# A nanobody at the surface of RecX

Target, the regulatory protein RecX from Enterobacterales: MNKPLRYAMNVLSVRDYSEVEIRRKCAAYLYKSEGTESEADEAIAQATAEDVEAAIAYCKEHGWLDDARYARRYISSRSRKGYGVQRIRMELSQKGIDKTTLTTALNESDIDWCILAKSVVERKFGHPLSDEWKDKVKHQRYLLYRGFFHEEIQSIYTNFSD

Starting nanobody: EVQLVESGGGLVQAGGSLGLSCSASGLTDYSYYAGWYRQAPGKQREFVARISSGKRKSYADTVKGRFTISRDNAKNTVYLQMNSLKPEDTAVYYCSSRDYETPQYWGQGTLVTVSS

Structure prediction before any mutation:
């Protein structure tokens, strides 16, 4: 078992990670062990990169790395914490989840983002929401910060028959 | 460049029906949200109907039960079926679309006139 594979298996035993997150962790782990500036360092760096890619491939083959599963679980977790699609998308993109995987996971979710937006804003500002102009501005700013789309924000003042 | 083109507007008698469509071009994926807004003369643009990529629908109270939104993702087309039309429904109807990025796209509008 190569060194990055053993490391990756230990990390993945704690929780899910994206493929990119594990790749970064493996590279950082081995860089601290192997870093110098000589020609030997370049050969070690090449062999290390090959070992990291082999470890990633092994973890994917055995289902320990699965970006689609990661994205689905991430969306579920962040939505329960009151975050909207814009924020979740940005966070998953930073974790290396590609656009197709993210779009599929969002389309498969059962989350009603309009109902969630209303729940989130009422938790912050109370029920019923004030309809005064200055308070609506505060509601919109807060929901934008939490990552909701304008369409979802507008829905907090309309019917909820989604 | 994303372009939205509405069609199906026209003149209809009160109690009648009319179907609008909105075709999108230039999208790399289908829209996350697509919807219809309307603007009557001298009034602000108001929300009519919205459909998400997951097919969840939402309607303004004034049209609920009379209007139905639907979409065909393969054609990047959004539809608005308007039944039991009233003179108050007279407006320019605008299609809107949003992918997962920030800018909301708008069509040029199609006029619907409901005569009494």
């Amino acid at each position: 078992m190569n060194k990055p594979l053993r490391y990756a298996m230990n990390v993945l035993s704690v929780r899910d990670y994206s493929e990119v997150e594990i790749r970064r962790k493996c590279a950082a782990y081995l860089y601290k062990s192997e870093g110098t500036e000589s020609e030997a360092d370049e050969a070690i760096a090449q062999a290390t990169a090959e070992d990291v890619e082999a470890a990633i491939a092994y973890c994917k083959e055995h289902g320990w790395l699965d970006d689609a599963r990661y994205a689905r679980r991430y969306i579920s977790s962040r939505s329960r914490k009151g975050y909207g699609v814009q924020r979740i998308r940005m966070e998953l993109s930073q974790k290396g989840i590609d656009k197709t995987t993210l779009t599929t996971a969002l389309n498969e979710s059962d989350i009603d983002w309009c109902i969630l937006a209303k729940s989130v804003v009422e938790r912050k500002f109370g029920h019923p929401l004030s309809d005064e102009w200055k308070d609506k501005v505060k509601h919109q700013r807060y929901l934008l910060y939490r990552g909701f789309f304008h369409e979802e924000i507008q829905s907090i003042y309309t019917n909820f028959s989604d | 460049e994303v372009q939205l083109v509405e069609s199906g507007g026209g003149l209809v008698q009160a109690g009648g029906s009319l179907g609008l469509s909105c075709s999108a071009s230039g999208l790399t994926d289908y829209s996350y949200y697509a919807g219809w807004y309307r603007q009557a003369p001298g009034k602000q643009r108001e929300f009519v109907a919205r459909i998400s990529s997951g097919k969840r629908k939402s309607y303004a109270d004034t049209v609920k039960g009379r209007f139905t939104i639907s979409r065909d993702n393969a054609k990047n087309t959004v539809y608005l079926q308007m039944n039991s039309l009233k003179p108050e429904d007279t407006a320019v109807y605008y299609c809107s679309s949003r992918d997962y990025e920030t800018p909301q796209y708008w069509g040029q509008g199609t006029l619907v006139t409901v005569s009494s």

The site on RecX is largely helical. It includes hydrophobic residues (Val85, Leu106, Trp113, Phe149), acidic ones (Asp112, Glu151, Glu152), basic ones (Arg89, Lys99) and neutral polar ones (Thr103, Asn107, Thr158, Asn159). Numbering runs sequentially along each chain and follows no antibody scheme.

All structures and binding outcomes here are computational estimates, and none has been measured. Every mutation is in the nanobody, and each mutant is compared with the reference, the best design so far. The first reference is the starting nanobody, which the model cannot place on RecX with confidence.

## The CDR2 and CDR3 loops

Ser53→Arg + Arg98→Leu is predicted to be harmful. The pair adds a positive charge to CDR2 and removes one from CDR3. Neither this mutant nor the reference has a reliable pose, so contacts cannot explain the result.

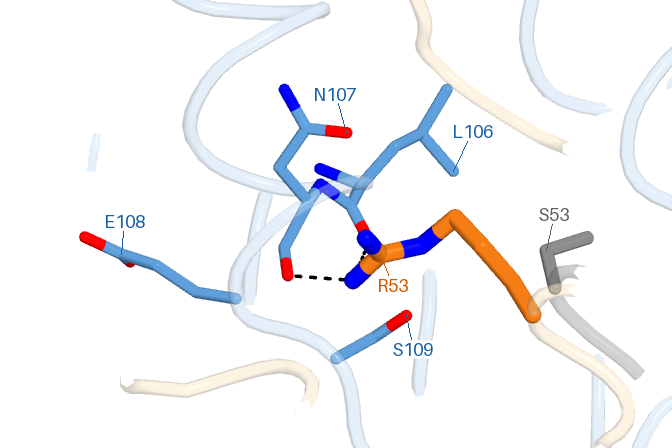
Ser53→Arg near RecX Leu106, Asn107, Glu108 and Ser109, with the old binder laid onto the new pose; in close-ups the old side chain is gray, the new one orange and target residues blue. Dashes in these pictures mark polar contacts in a single prediction; the text goes by what most predictions agree on, which may be fewer bonds.

Tyr100→Phe, in CDR3, gives a better predicted binder and becomes the reference. A defined pose now appears, with Phe100 resting against RecX Val85, Arg89, Thr103 and Leu106. The only chemical change is the loss of a hydroxyl. Burying a hydroxyl without a hydrogen-bond partner is costly, so a plain ring probably suits this partly hydrophobic patch better.

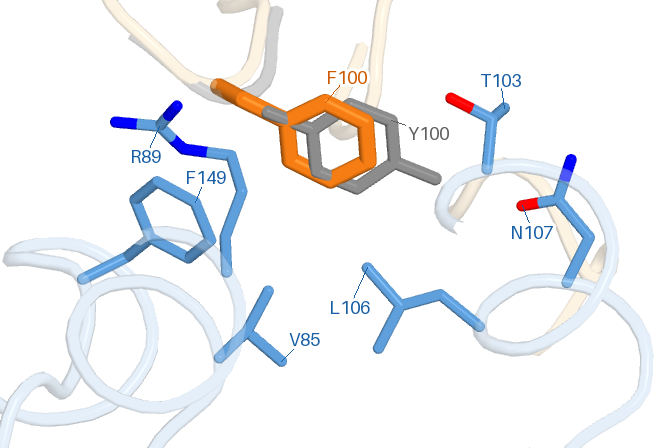
Tyr100→Phe among RecX Val85, Arg89, Thr103, Leu106, Asn107 and Phe149.

## Around RecX Trp113, Phe149 and Glu151

With Tyr32→His + Arg98→Tyr + Gln104→Tyr, the modelled interaction gets much weaker. In the reference, Tyr32 of CDR1 lies against RecX Val85 and Phe149 and hydrogen-bonds to RecX Trp113. In CDR3, Arg98 packs against the target's Phe149 and forms a salt bridge with its Glu151, which also accepts a hydrogen bond from the nanobody's Gln104. The mutant has no dependable pose. A smaller ring at 32 and the loss of both partners for the acid could each contribute.

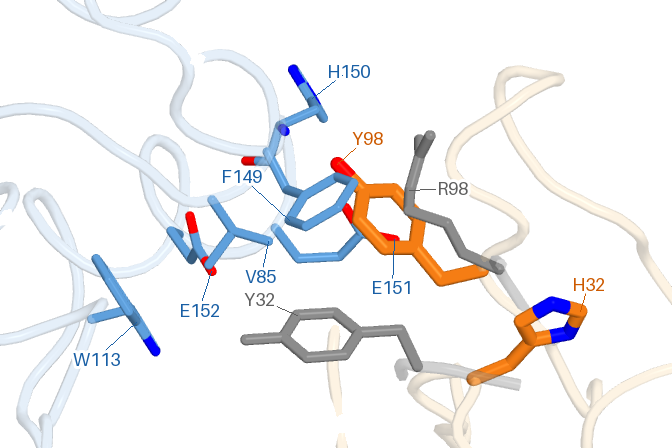
Tyr32→His and Arg98→Tyr laid onto the earlier design's pose, beside RecX Val85, Trp113, Phe149, Glu151 and Glu152.

Tyr33→Phe + Arg98→Leu + Glu101→Asp is strongly disfavored by the calculation, and the pose again becomes uncertain. Tyr33 of CDR1 contacts RecX Phe149, Glu151 and Glu152 in the reference, making a hydrogen bond to the last that a phenylalanine side chain cannot. Leucine cannot pair with the target's Glu151, and aspartate shortens the CDR3 side chain that forms a salt bridge with RecX Arg89. The three effects cannot be separated here.

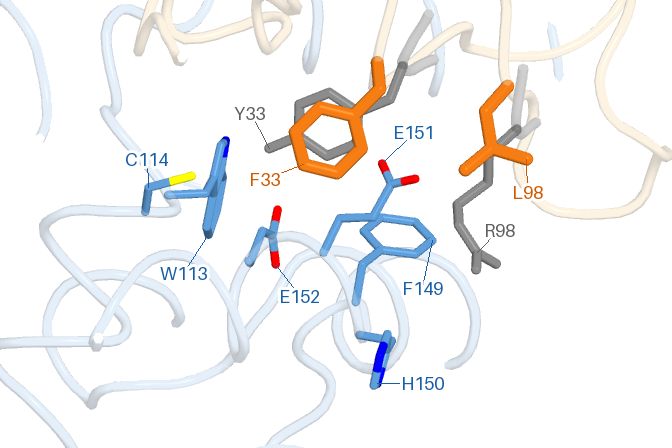
Tyr33→Phe and Arg98→Leu near RecX Trp113, Phe149, Glu151 and Glu152.

Tyr32→Arg alone is expected to hurt. The ring that meets RecX Val85, Trp113 and Phe149 gives way to a flexible, charged chain, and no convincing pose remains. This single change suggests that the pocket prefers a broad aromatic surface.

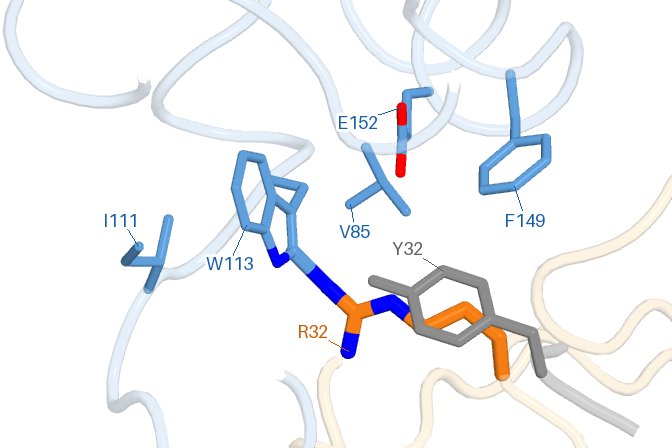
Tyr32→Arg beside RecX Val85, Ile111, Trp113, Phe149 and Glu152.

Asp29→Glu + Tyr32→Val + Glu101→Arg makes a far poorer predicted binder, with no settled placement. Asp29 of CDR1 only grazes RecX Lys99, so it has little contact to lose. Valine is hydrophobic but lacks the reach and hydroxyl of Tyr32, while arginine at 101 would put a positive charge opposite the target's Arg89. Either is a plausible cause.

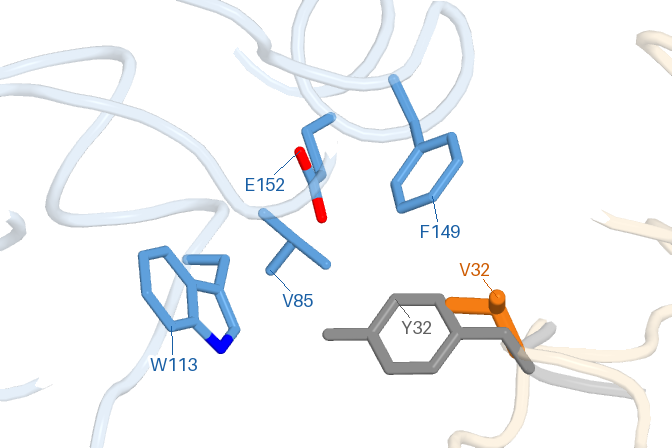
Tyr32→Val laid onto the earlier design's pose, with RecX Val85, Trp113, Phe149 and Glu152.

Asp29→Ser + Arg98→Leu is predicted to be very harmful. The model again cannot place the mutant reliably. Because Asp29 is peripheral in the reference, suspicion falls on Arg98: leucine might still pack against RecX Phe149, but it offers no charge to RecX Glu151. That remains an inference, since position 98 has not changed alone.

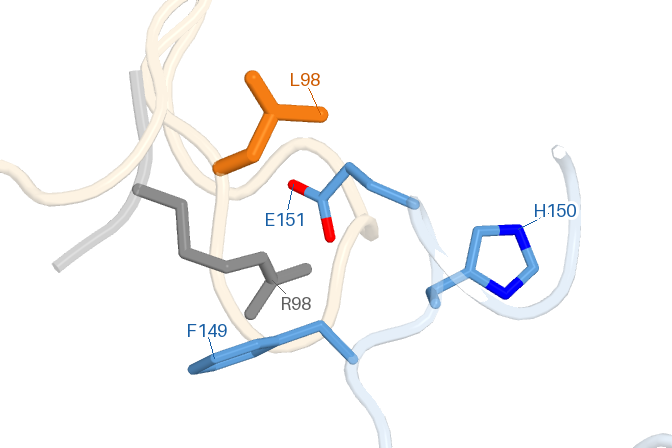
Arg98→Leu laid onto the earlier design's pose, next to RecX Phe149, His150 and Glu151.

## CDR2 and the polar rim

Ala34→Thr + Gly54→Asn + Ser58→Asp is expected to help, and all three mutations enter the reference. In CDR2, Gly54 only brushes RecX Asn107, whereas Asn54 hydrogen-bonds to the backbone of RecX Ile111. Likewise, a glancing contact between Ser58 and RecX Ser161 is replaced by a hydrogen bond from Asp58 to RecX Asn159. Position 34, in CDR1, has no steady target contact before or after.

The pose also shifts. The nanobody's Tyr32 gains a hydrogen bond to RecX Glu152, its Arg56 meets RecX Cys114, and its Glu101 meets RecX Lys99. Meanwhile its Tyr30 loses a hydrogen bond to RecX Asn107, and its Tyr33 leaves RecX Phe149. The new polar bonds in CDR2 may drive the gain, but the credit belongs to the set.

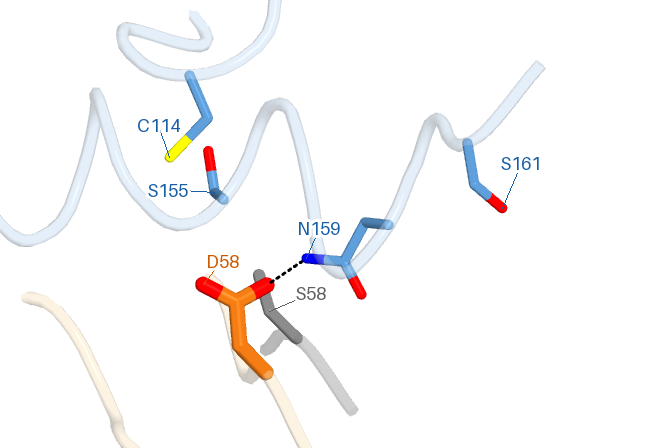
Ser58→Asp with RecX Cys114, Ser155, Asn159 and Ser161.

The calculation favors Tyr33→Phe + Ser53→Arg + Glu101→Ser, which becomes the next reference. Ser53 scarcely reaches RecX Asn107, but the longer Arg53 hydrogen-bonds to it. Phe33 keeps the packing against RecX Glu151 and Glu152 without the former hydrogen bond. Ser101 gives up packing on the target's Arg89 and Lys99, along with the Arg89 salt bridge, and only skims its Arg89 and Phe149.

Elsewhere, the nanobody's Arg56 reaches RecX Ile115, its Asp58 adds a hydrogen bond to RecX Thr158, and its Phe100 trades RecX Thr103 for Trp113. The interface can evidently spare the salt bridge at 101. Arg53 and Phe33 each appeared earlier in a disfavored mutant containing Arg98→Leu, which shows why a combination's outcome cannot be assigned to every member.

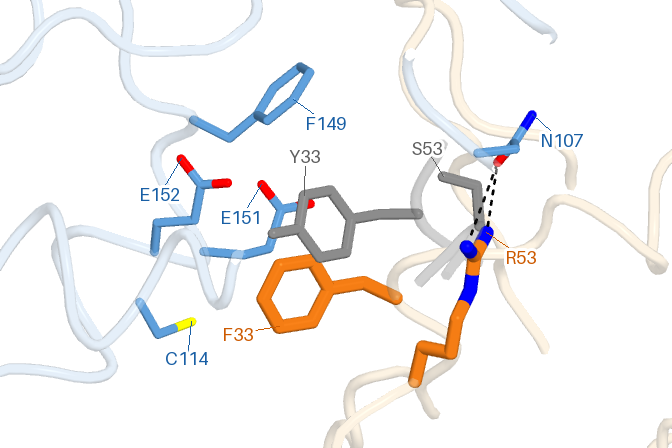
Tyr33→Phe and Ser53→Arg with RecX Asn107, Cys114, Phe149, Glu151 and Glu152.

## Nanobody positions 32, 57 and 102

Tyr32→Arg + Lys57→Ala + Thr102→Gly is expected to hurt badly. Tyr32 now packs against RecX Trp113, Phe149 and Glu152 and hydrogen-bonds to the last. Arg32 keeps the two aromatic contacts and forms a salt bridge with that glutamate. In CDR2, position 57 goes from a backbone hydrogen bond with RecX Asn159 to a faint touch, and in CDR3, position 102 loses its slight contact with RecX Gln86.

The nanobody's Phe33 gains contact with RecX Cys114 and its Arg53 bonds to the backbone of RecX Asn107, while its Arg98 stops packing on RecX Glu151. These mixed changes do not explain so large a drop, and a new salt bridge clearly does not guarantee a better prediction.

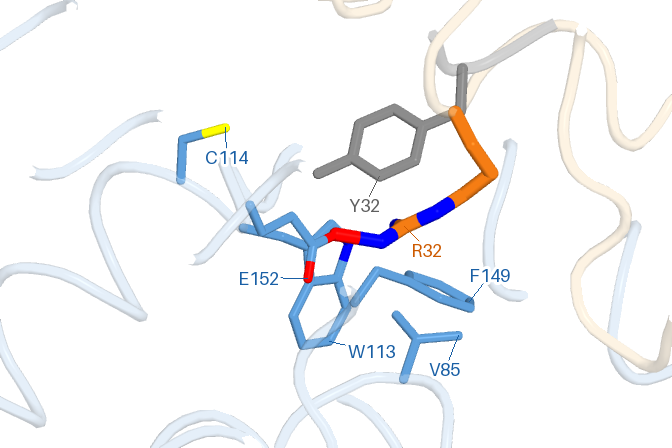
Tyr32→Arg with RecX Val85, Trp113, Cys114, Phe149 and Glu152.

When Tyr32→Arg is made by itself on this reference, the modelled interaction gets far weaker. No trustworthy pose survives, so this mutation could account for the preceding loss unaided. Tyrosine probably fits because it offers both a ring to RecX Trp113 and Phe149 and a hydroxyl to RecX Glu152.

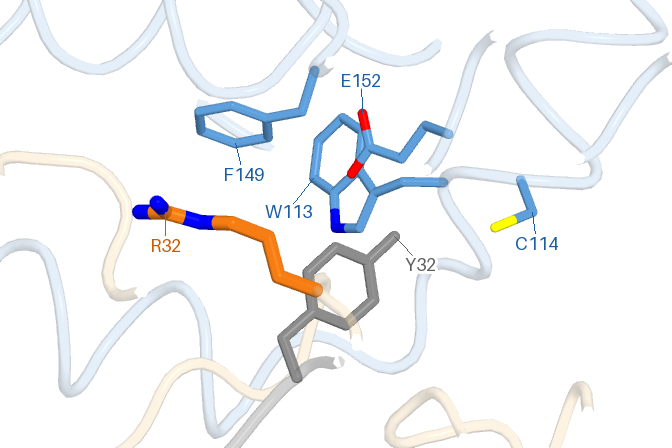
Tyr32→Arg beside RecX Trp113, Cys114, Phe149 and Glu152.

Tyr32→Arg + Lys57→Ala is also a much poorer predicted binder. The pose is uncertain, so neither the packing at 32 nor the backbone bond from 57 to RecX Asn159 can be traced. Removing the lysine does not compensate for Arg32, but this says little about Ala57 itself.

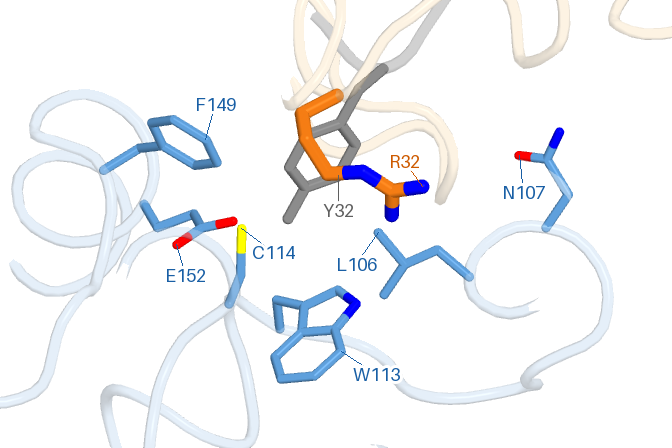
Tyr32→Arg amid RecX Leu106, Asn107, Trp113, Cys114, Phe149 and Glu152.

The calculation heavily disfavors Tyr32→Arg + Thr102→Gly. Glycine removes a side chain that only brushes RecX Gln86 and may loosen CDR3. The mutant has no reliable placement, as with Arg32 alone, so any effect of the glycine is hidden.

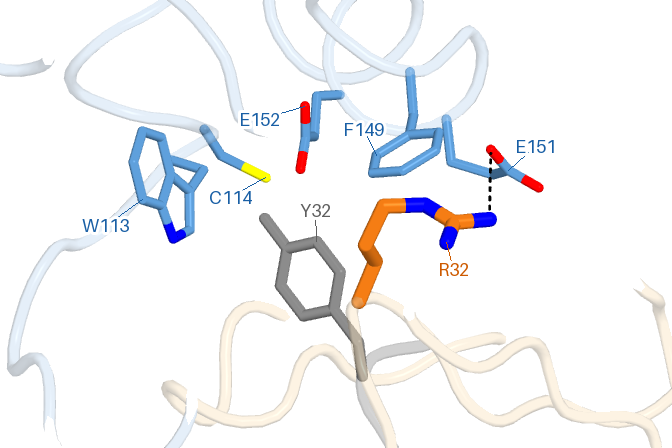
Tyr32→Arg near RecX Trp113, Cys114, Phe149, Glu151 and Glu152.

## Around RecX Thr158 and Asn159

Asp58→Asn + Arg98→Pro is predicted to do serious harm, and it leaves the pose unresolved. Asp58 hydrogen-bonds to RecX Thr158 and Asn159 in the reference, and asparagine keeps its shape but exchanges an acceptor for a donor and drops the charge. Proline removes Arg98's packing on RecX Phe149 and salt bridge to RecX Glu151, and it also constrains the backbone. Either mutation could be responsible.

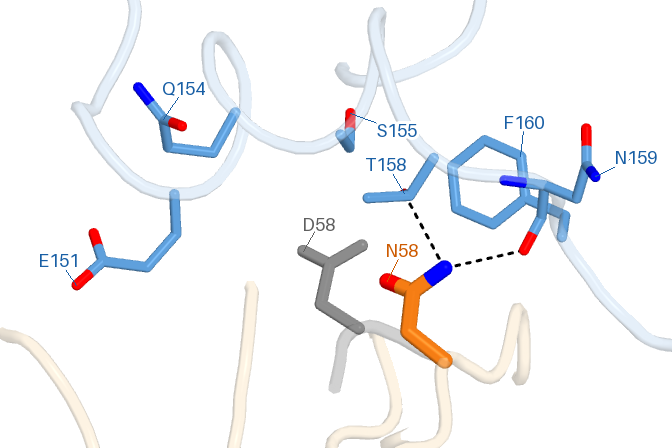
Asp58→Asn with RecX Glu151, Gln154, Ser155, Thr158, Asn159 and Phe160.

With Lys57→Ala + Pro103→Asn, the modelled interaction gets stronger, and this mutant becomes the reference. Ala57 keeps the hydrogen bond to RecX Asn159, which uses the nanobody's backbone and needs no lysine side chain. In CDR3, Pro103 has no steady contact, and Asn103 just reaches RecX Lys99. The nanobody's Arg53 now packs against RecX Asn107 and bonds to the backbone of RecX Asn107 and Ser109. The gain may therefore come indirectly from loop adjustments, and neither mutation can claim it alone.

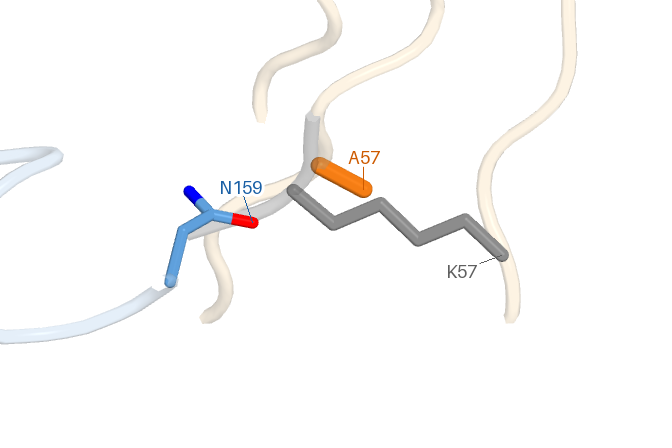
Lys57→Ala beside RecX Asn159.

## The whole interface

This last reference is the best design overall. It carries Tyr33→Phe + Ala34→Thr + Ser53→Arg + Gly54→Asn + Lys57→Ala + Ser58→Asp + Tyr100→Phe + Glu101→Ser + Pro103→Asn. It is a far better predicted binder than the start, although confidence in its interface is only moderate.

Final nanobody: EVQLVESGGGLVQAGGSLGLSCSASGLTDYSYFTGWYRQAPGKQREFVARISRNKRADYADTVKGRFTISRDNAKNTVYLQMNSLKPEDTAVYYCSSRDFSTNQYWGQGTLVTVSS

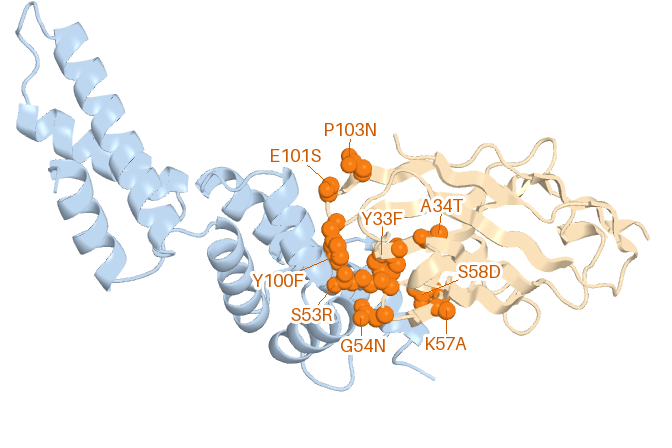
The whole final complex, with RecX pale blue, the nanobody pale orange and side chains that differ from the start as orange spheres.

The predictions favor two aromatic anchors on the nanobody, both supported by single mutations. Phe100 sits against RecX Val85, Leu106, Asn107 and Trp113, and is preferred to tyrosine. Tyr32 joins RecX Trp113, Phe149 and Glu152, and is preferred to arginine. Nearby, the favored design keeps Arg98 paired with RecX Glu151 and a ring at 33 that needs no hydroxyl.

Around this core, the predictions favor polar side chains in CDR2, on evidence from combined mutations and modelled contacts. Arg53 reaches the target's backbone at Asn107 and Ser109, and Asp58 bonds to the target's Thr158 and Asn159. The nanobody's Asn54 and unchanged Arg56 meet RecX Asp112, the arginine through a salt bridge. Small residues suffice at nanobody positions 57 and 101.

The changes to avoid are replacing Tyr32 and removing the charge at 98. Every mutant that does either is disfavored by the calculation, although Arg98 is never tested alone.